Designing a minibinder against a SUKH-4 immunity protein

Target, the SUKH-4 immunity protein of a toxin-antitoxin system (possibly one domain of it): MTPELHQLIEELRADLTEDQPASLGYAQFGEGAAIDAVPADIPGDLRDLLLVVDGLRAGRIELASTSSLAGIQYHLDYAPDFSAIPEDRAGWLVIGTHSDEPIFMDRGTGSIWYFPPTGTEWFMSDAFEELAPDLDSFVHYYLLGPGYADLTPADDEWFAFLDQQGLLDEDDEDEDDDEDDETDGDADARDGR

Starting binder: SYSSKEKSFKEKTKDASIKDMMKLYKEFYETLSEEERYLFRPKWRELLYSKLERNGVYKRVYL

The two are predicted to dock like this:
């Protein structure tokens, strides 16, 4: 996990905790798991995340805790033969959900995959596709950044919270203070965080 | 009608395995209009979660 993402998770958890119980309506970040609570047979980057935040609910997206990870594998364990998940089911791990549909990690590459919403249940879709190249990129961009609006309607309290925190800015790589009139002639600023 | 279709689907899936329940839902879904699919989707999810819980496979955590 990058130090920037680690620090961001800690800061957001503190802010959300301070605003409980109201913040529980849209988010909850668990404390880091004890090292002996983390399953031994999971990818190293997922292990690293669980040590920082044991369960992460961000609006309509939820990442499993050490206590829920085994249970959410039912998506793989009971996936029908007609589903588009590759036949080597052992090469995949469910890491969480978006609107109660599974988000998958490729155990071999660490890449993050899902079924885009198509108006049907995920197990009837043939549109299985890569969402992010790794877990850190997925969490930073899709849970804690502007990519959240690509996965969900941008009309919930978590999206409003991200906006309030300034996390929807595509230009935060430049540390631009907006006083720089002529160099930001348009929104060429890129998200990259 | 729709209420009758829903009741029939619930009876068909009552004793089905989780995998068979998903196959039955795919077949049932194909018989529904777009409006009926929209109306039924929350009902499907409740049936699935109830089946998962009764079988000791998964229980949703509510906040």

Every structure and outcome here is predicted by computer, not measured.

1. Q: Binder Tyr25, in helix 2, rests against target Glu121, Phe123 and Met124. What does the swap Tyr25Leu do?

A: The score hardly moves, so the starting binder remains the reference, the design to beat. Leucine touches only Phe123, while binder Tyr29 gains a hydrogen bond to Glu121. An aromatic ring appears dispensable here.

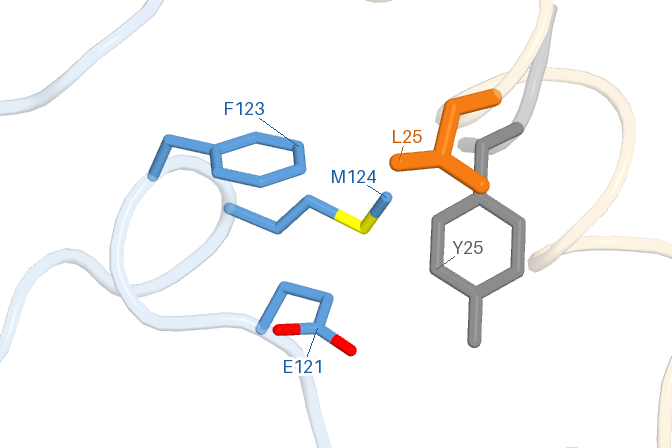
Tyr25Leu beside target Glu121, Phe123 and Met124, with the old side chain gray, the new one orange and target residues blue. Each close-up shows one of several predicted models, with close polar atoms joined by dashes; a bond that most other predictions lack is treated as absent in the text.

2. Q: What if Tyr25Arg puts a positive charge against those same residues?

A: The modelled interaction gets much weaker. No reliable pose emerges, so the new contacts are unknown. Possibly a charge is hard to accommodate beside nonpolar Phe123 and Met124, even with Glu121 nearby.

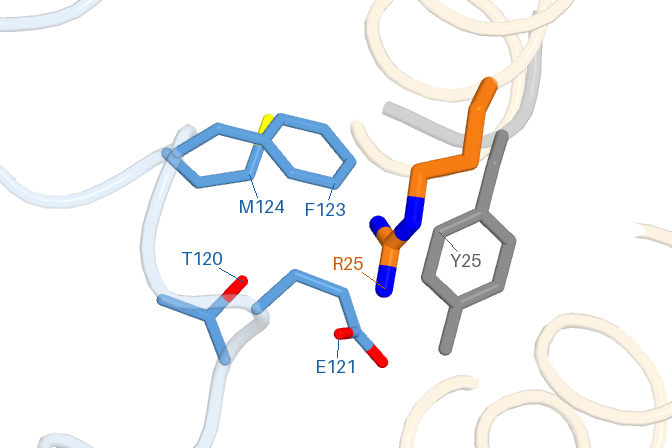
Tyr25Arg with target Thr120, Glu121, Phe123 and Met124.

3. Q: Binder Lys26, in helix 2, lies against target Phe82 and Met124. How does Lys26Pro fare?

A: It scores level with the reference. Proline keeps both contacts and adds Phe123. Although proline often strains helices, its nonpolar ring may suit this patch, and the charge seems unnecessary.

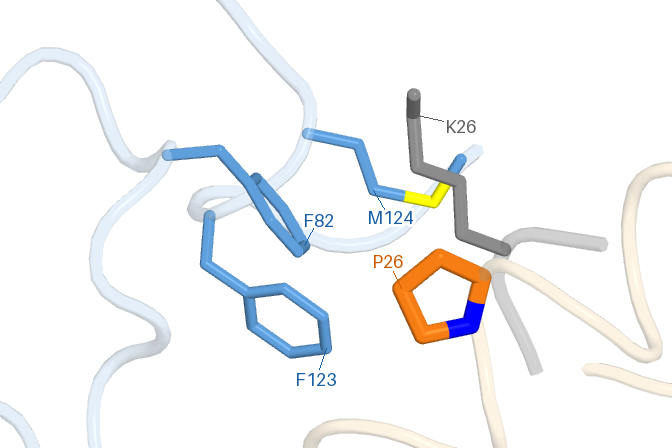
Lys26Pro with target Phe82, Phe123 and Met124.

4. Q: Binder Trp44, in helix 3, contacts target Glu121 and Phe123. What follows from Trp44Tyr?

A: This design is superior by the score and becomes the reference. Tyrosine only grazes Phe123, but binder Arg41 now leans on Glu121, and binder Lys19 forms a salt bridge with target Asp81. The smaller ring may let its neighbours settle more closely.

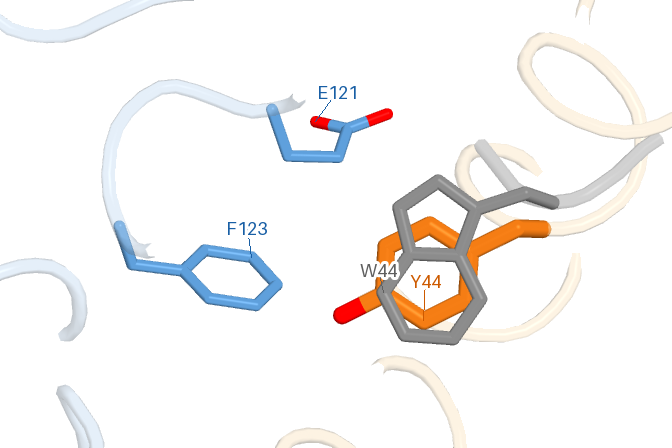
Trp44Tyr with target Glu121 and Phe123.

5. Q: Besides pairing with Asp81, binder Lys19 in helix 2 touches target Tyr78. Does Lys19Arg make a difference?

A: Predicted binding is essentially unchanged. Arginine keeps Tyr78 and trades the salt bridge for hydrogen bonds to the backbone of target Asp77 and Ala79. It also approaches target Arg89, whose like charge may offset any gain.

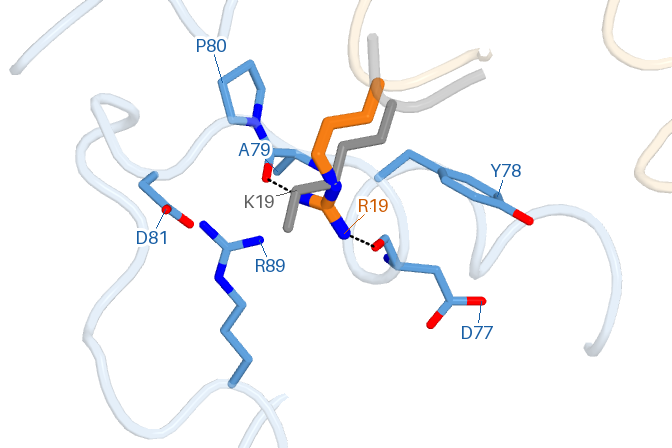
Lys19Arg with target Asp77, Tyr78, Ala79, Asp81 and Arg89.

6. Q: In binder helix 2, Met22 contacts target Tyr78, Pro80 and Phe123, while Tyr29 touches Thr120 and Met124 and hydrogen-bonds to the Gly119 backbone. What about Lys19Arg/Met22Phe/Tyr29Trp?

A: The combination is expected to hurt. Both new rings keep their packing partners, but the Gly119 bond goes, and Arg19 bonds to the Asp77 backbone instead of Asp81. Since Lys19Arg alone is neutral, the bulkier rings are suspects, though neither is tested separately.

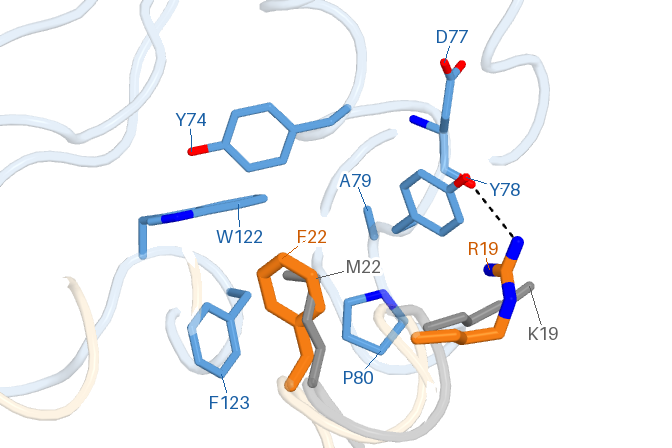
Met22Phe and Lys19Arg with target Asp77, Tyr78, Pro80 and Phe123.

7. Q: Binder Val57, in a loop, brushes target Gly71, Tyr74 and Tyr78. How does Val57Ile compare?

A: The two score about equally. Isoleucine sits against Tyr78, but binder Tyr25 loses Phe123, so the small changes may cancel.

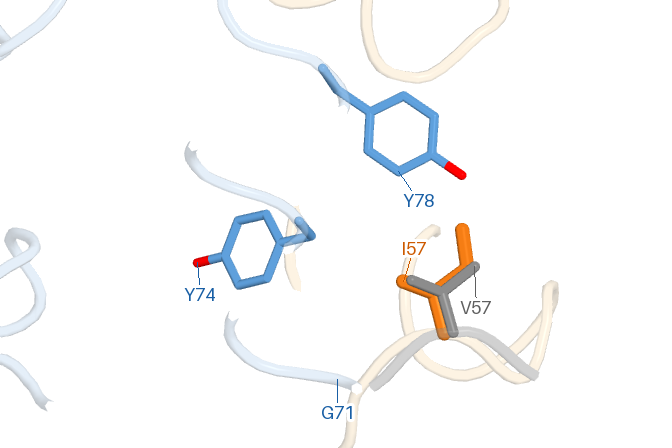
Val57Ile with target Gly71, Tyr74 and Tyr78.

8. Q: In the reference, binder Tyr25 hydrogen-bonds to target Glu121 as well as touching Phe123 and Met124. What happens with Tyr25Phe?

A: The prediction stays much the same. Phenylalanine retains the packing without the hydrogen bond. Together with the leucine result, this suggests that nonpolar bulk matters more here than the hydroxyl.

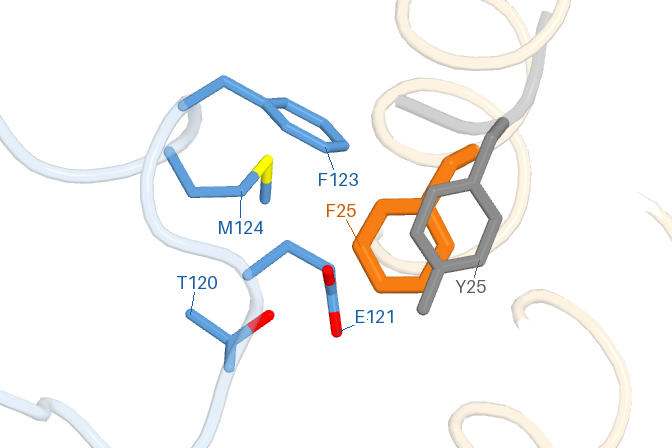
Tyr25Phe with target Thr120, Glu121, Phe123 and Met124.

9. Q: Binder Ile18, in helix 2, meets target Tyr78. What is the effect of Ile18Val?

A: By the score, valine is inferior. It still reaches Tyr78, but binder Lys19 loses Asp81 and binder Tyr29 loses Gly119. The shorter side chain may seat the helix differently.

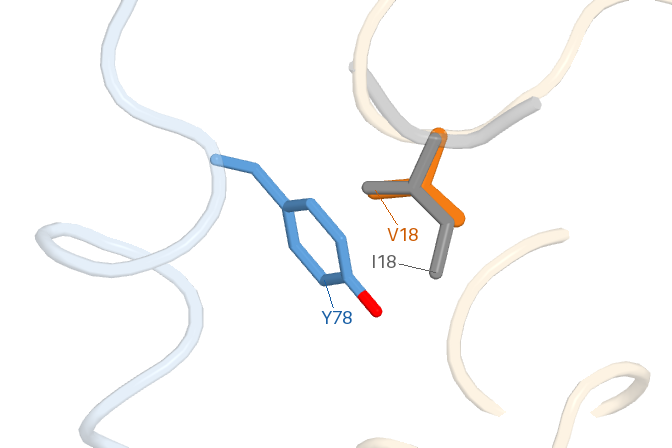
Ile18Val with target Tyr78.

10. Q: Binder Tyr58, in a loop, covers target Gly71, Ile72 and Tyr74. Where does Tyr58Thr lead?

A: A large loss in binding is predicted. Threonine makes only glancing contact with Gly71. Glycine's lack of a side chain leaves a flat spot on this target helix, which a broad ring probably covers far better.

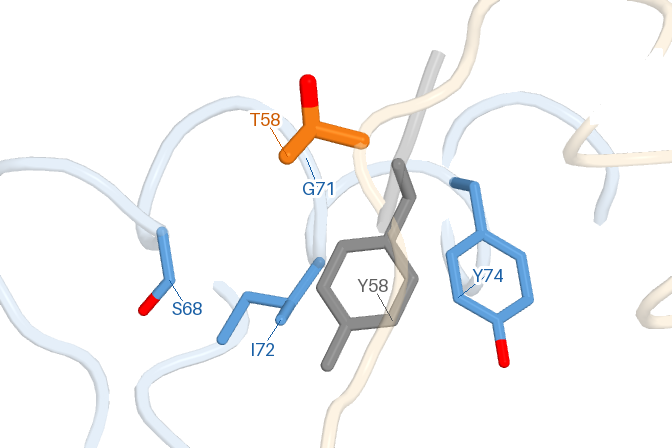
Tyr58Thr with target Ser68, Gly71, Ile72 and Tyr74.

11. Q: Binder Leu48, in helix 3, only skims target Tyr74. Does Leu48Glu matter?

A: The modelled interaction weakens. Glutamate's contact is just as light, while binder Met22 loses Tyr78 and binder Lys19 loses Asp81. A charge here may unsettle the nearby nonpolar packing.

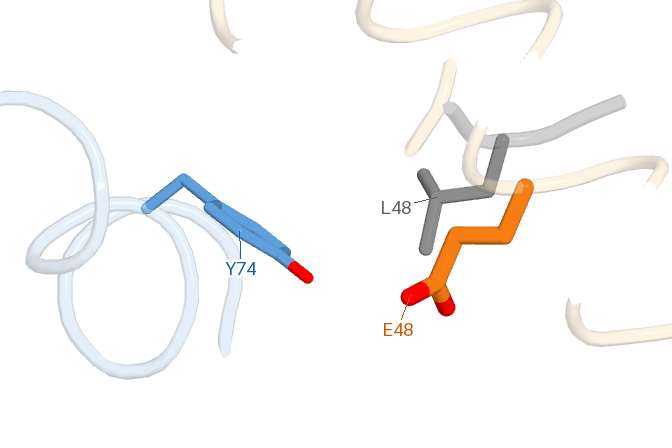
Leu48Glu with target Tyr74.

12. Q: Tyr58Phe removes the hydroxyl from the ring over target Gly71, Ile72 and Tyr74. How does it do?

A: It is expected to hurt. The ring keeps its partners, so the local contacts do not explain the decline. Binder Lys19 again loses Asp81, but round 5 gives up that bridge with no net cost.

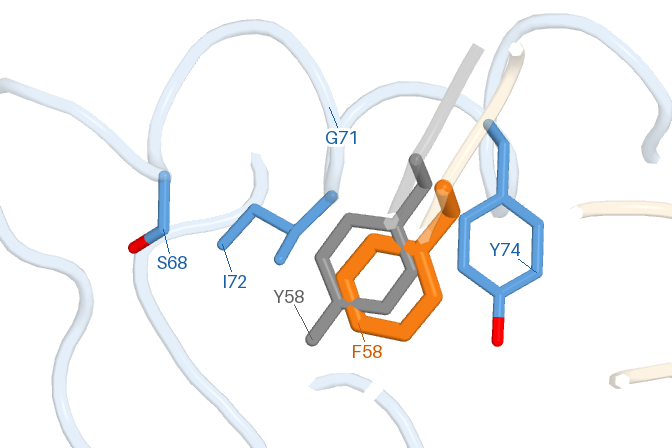
Tyr58Phe with target Ser68, Gly71, Ile72 and Tyr74.

13. Q: Binder Tyr49, in helix 3, rests on target Asp100; Met22 and Tyr29 sit as described in round 6. What comes of Met22Phe/Tyr29Trp/Tyr49Lys?

A: The result is far inferior by the score. Lys49 forms a salt bridge with Asp100, but the Gly119 bond and the Asp81 bridge disappear, and binder Tyr58 loses Ile72. Suspicion again falls on the pair of larger rings, though Tyr49Lys could contribute.

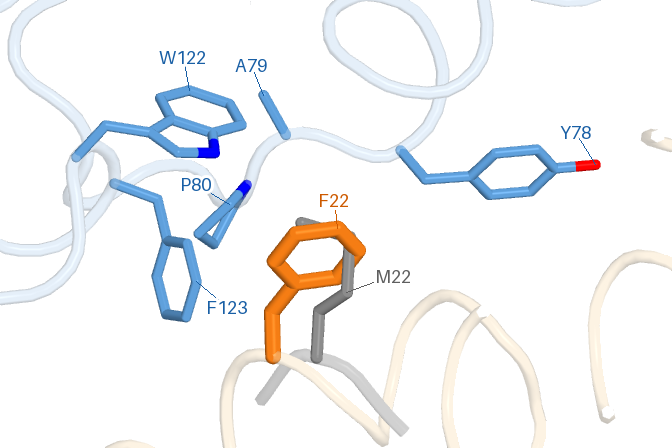
Met22Phe with target Tyr78, Pro80, Trp122 and Phe123.

14. Q: Binder Leu52, in helix 3, contacts target Tyr74, which Leu48 skims and Tyr58 covers. How does Leu48Ile/Leu52Phe/Tyr58His perform?

A: Modelled binding becomes much weaker. Phe52 reaches Tyr74 and Tyr78, but neither Ile48 nor His58 holds a stable contact. Losing Tyr58 is a plausible cause given rounds 10 and 12, although the swaps are not separated.

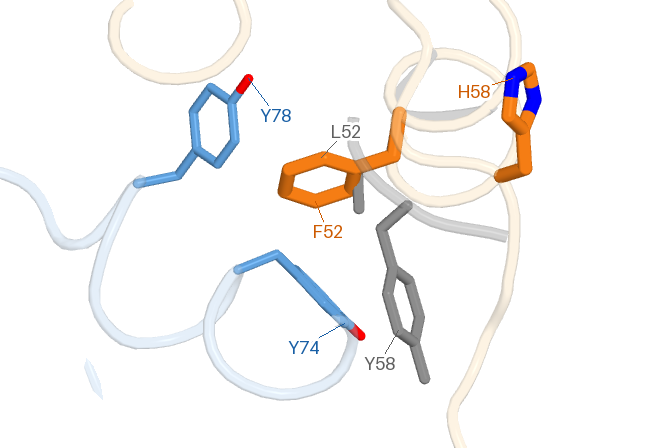
Tyr58His and Leu52Phe with target Tyr74 and Tyr78, the old binder overlaid on the new pose.

15. Q: Binder Lys23, in helix 2, lightly touches target Pro80 and Phe82. What does Lys23Arg bring?

A: The score shows no real change. Arginine just brushes Pro80; presumably neither charged side chain gains much from this nonpolar patch.

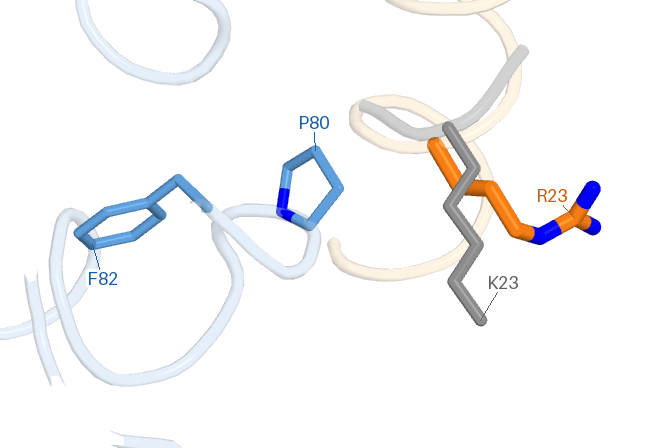
Lys23Arg with target Pro80 and Phe82.

16. Q: Binder Ser17, in a loop, has no lasting target contact, while Lys23 and Lys26 face target Pro80, Phe82 and Met124. What about Ser17Gly/Lys23Ile/Lys26Ala?

A: These swaps are expected to help, and the design becomes the reference. Ile23 and Lys19 now rest on Pro80, Ala26 keeps Phe82 and Met124, and Gly17 makes no steady contact. Nonpolar side chains probably suit this patch, even though binder Tyr29 loses its Gly119 bond, but no single swap can take the credit.

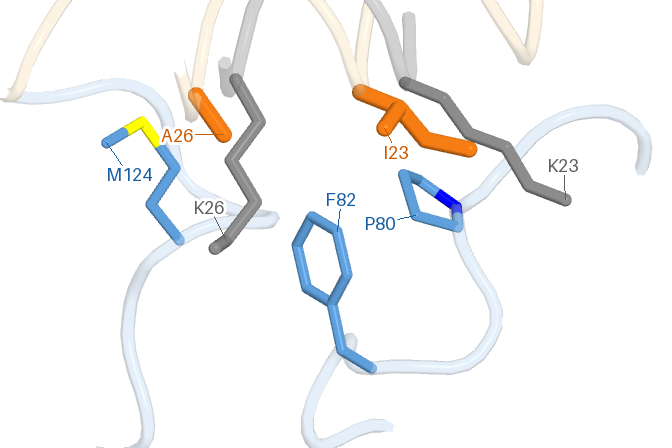
Lys26Ala and Lys23Ile with target Pro80, Phe82 and Met124.

The best design carries Ser17Gly/Lys23Ile/Lys26Ala/Trp44Tyr. It is far superior to the start by the score, with a confidently predicted interface.

Final binder: SYSSKEKSFKEKTKDAGIKDMMILYAEFYETLSEEERYLFRPKYRELLYSKLERNGVYKRVYL

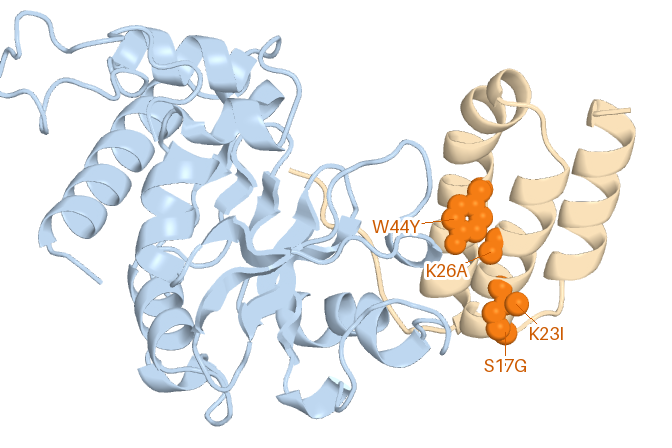
The final complex, with the target pale blue, the binder pale orange and the changed side chains as orange spheres.

The predictions favor a largely nonpolar helix 2 against target Tyr78, Pro80, Phe82, Phe123 and Met124. In the binder, that means isoleucine over valine at 18, methionine at 22, and tyrosine, phenylalanine or leucine at 25. Ile23 and Ala26 are favored as a set with Gly17. Tyr29 lies on target Thr120 and Met124, and lysine or arginine serves at 19, near Asp81.

In binder helix 3, tyrosine is preferred to tryptophan at 44. Arg41 and Arg45 form modelled salt bridges with target Glu101 and Glu121, though neither is ever varied. Around target Gly71, Ile72 and Tyr74, the predictions favor keeping Leu48, Leu52, valine or isoleucine at 57, and especially Tyr58. They argue against arginine at 25, glutamate at 48, the replacements tried at 58, and enlarging positions 22 and 29 together.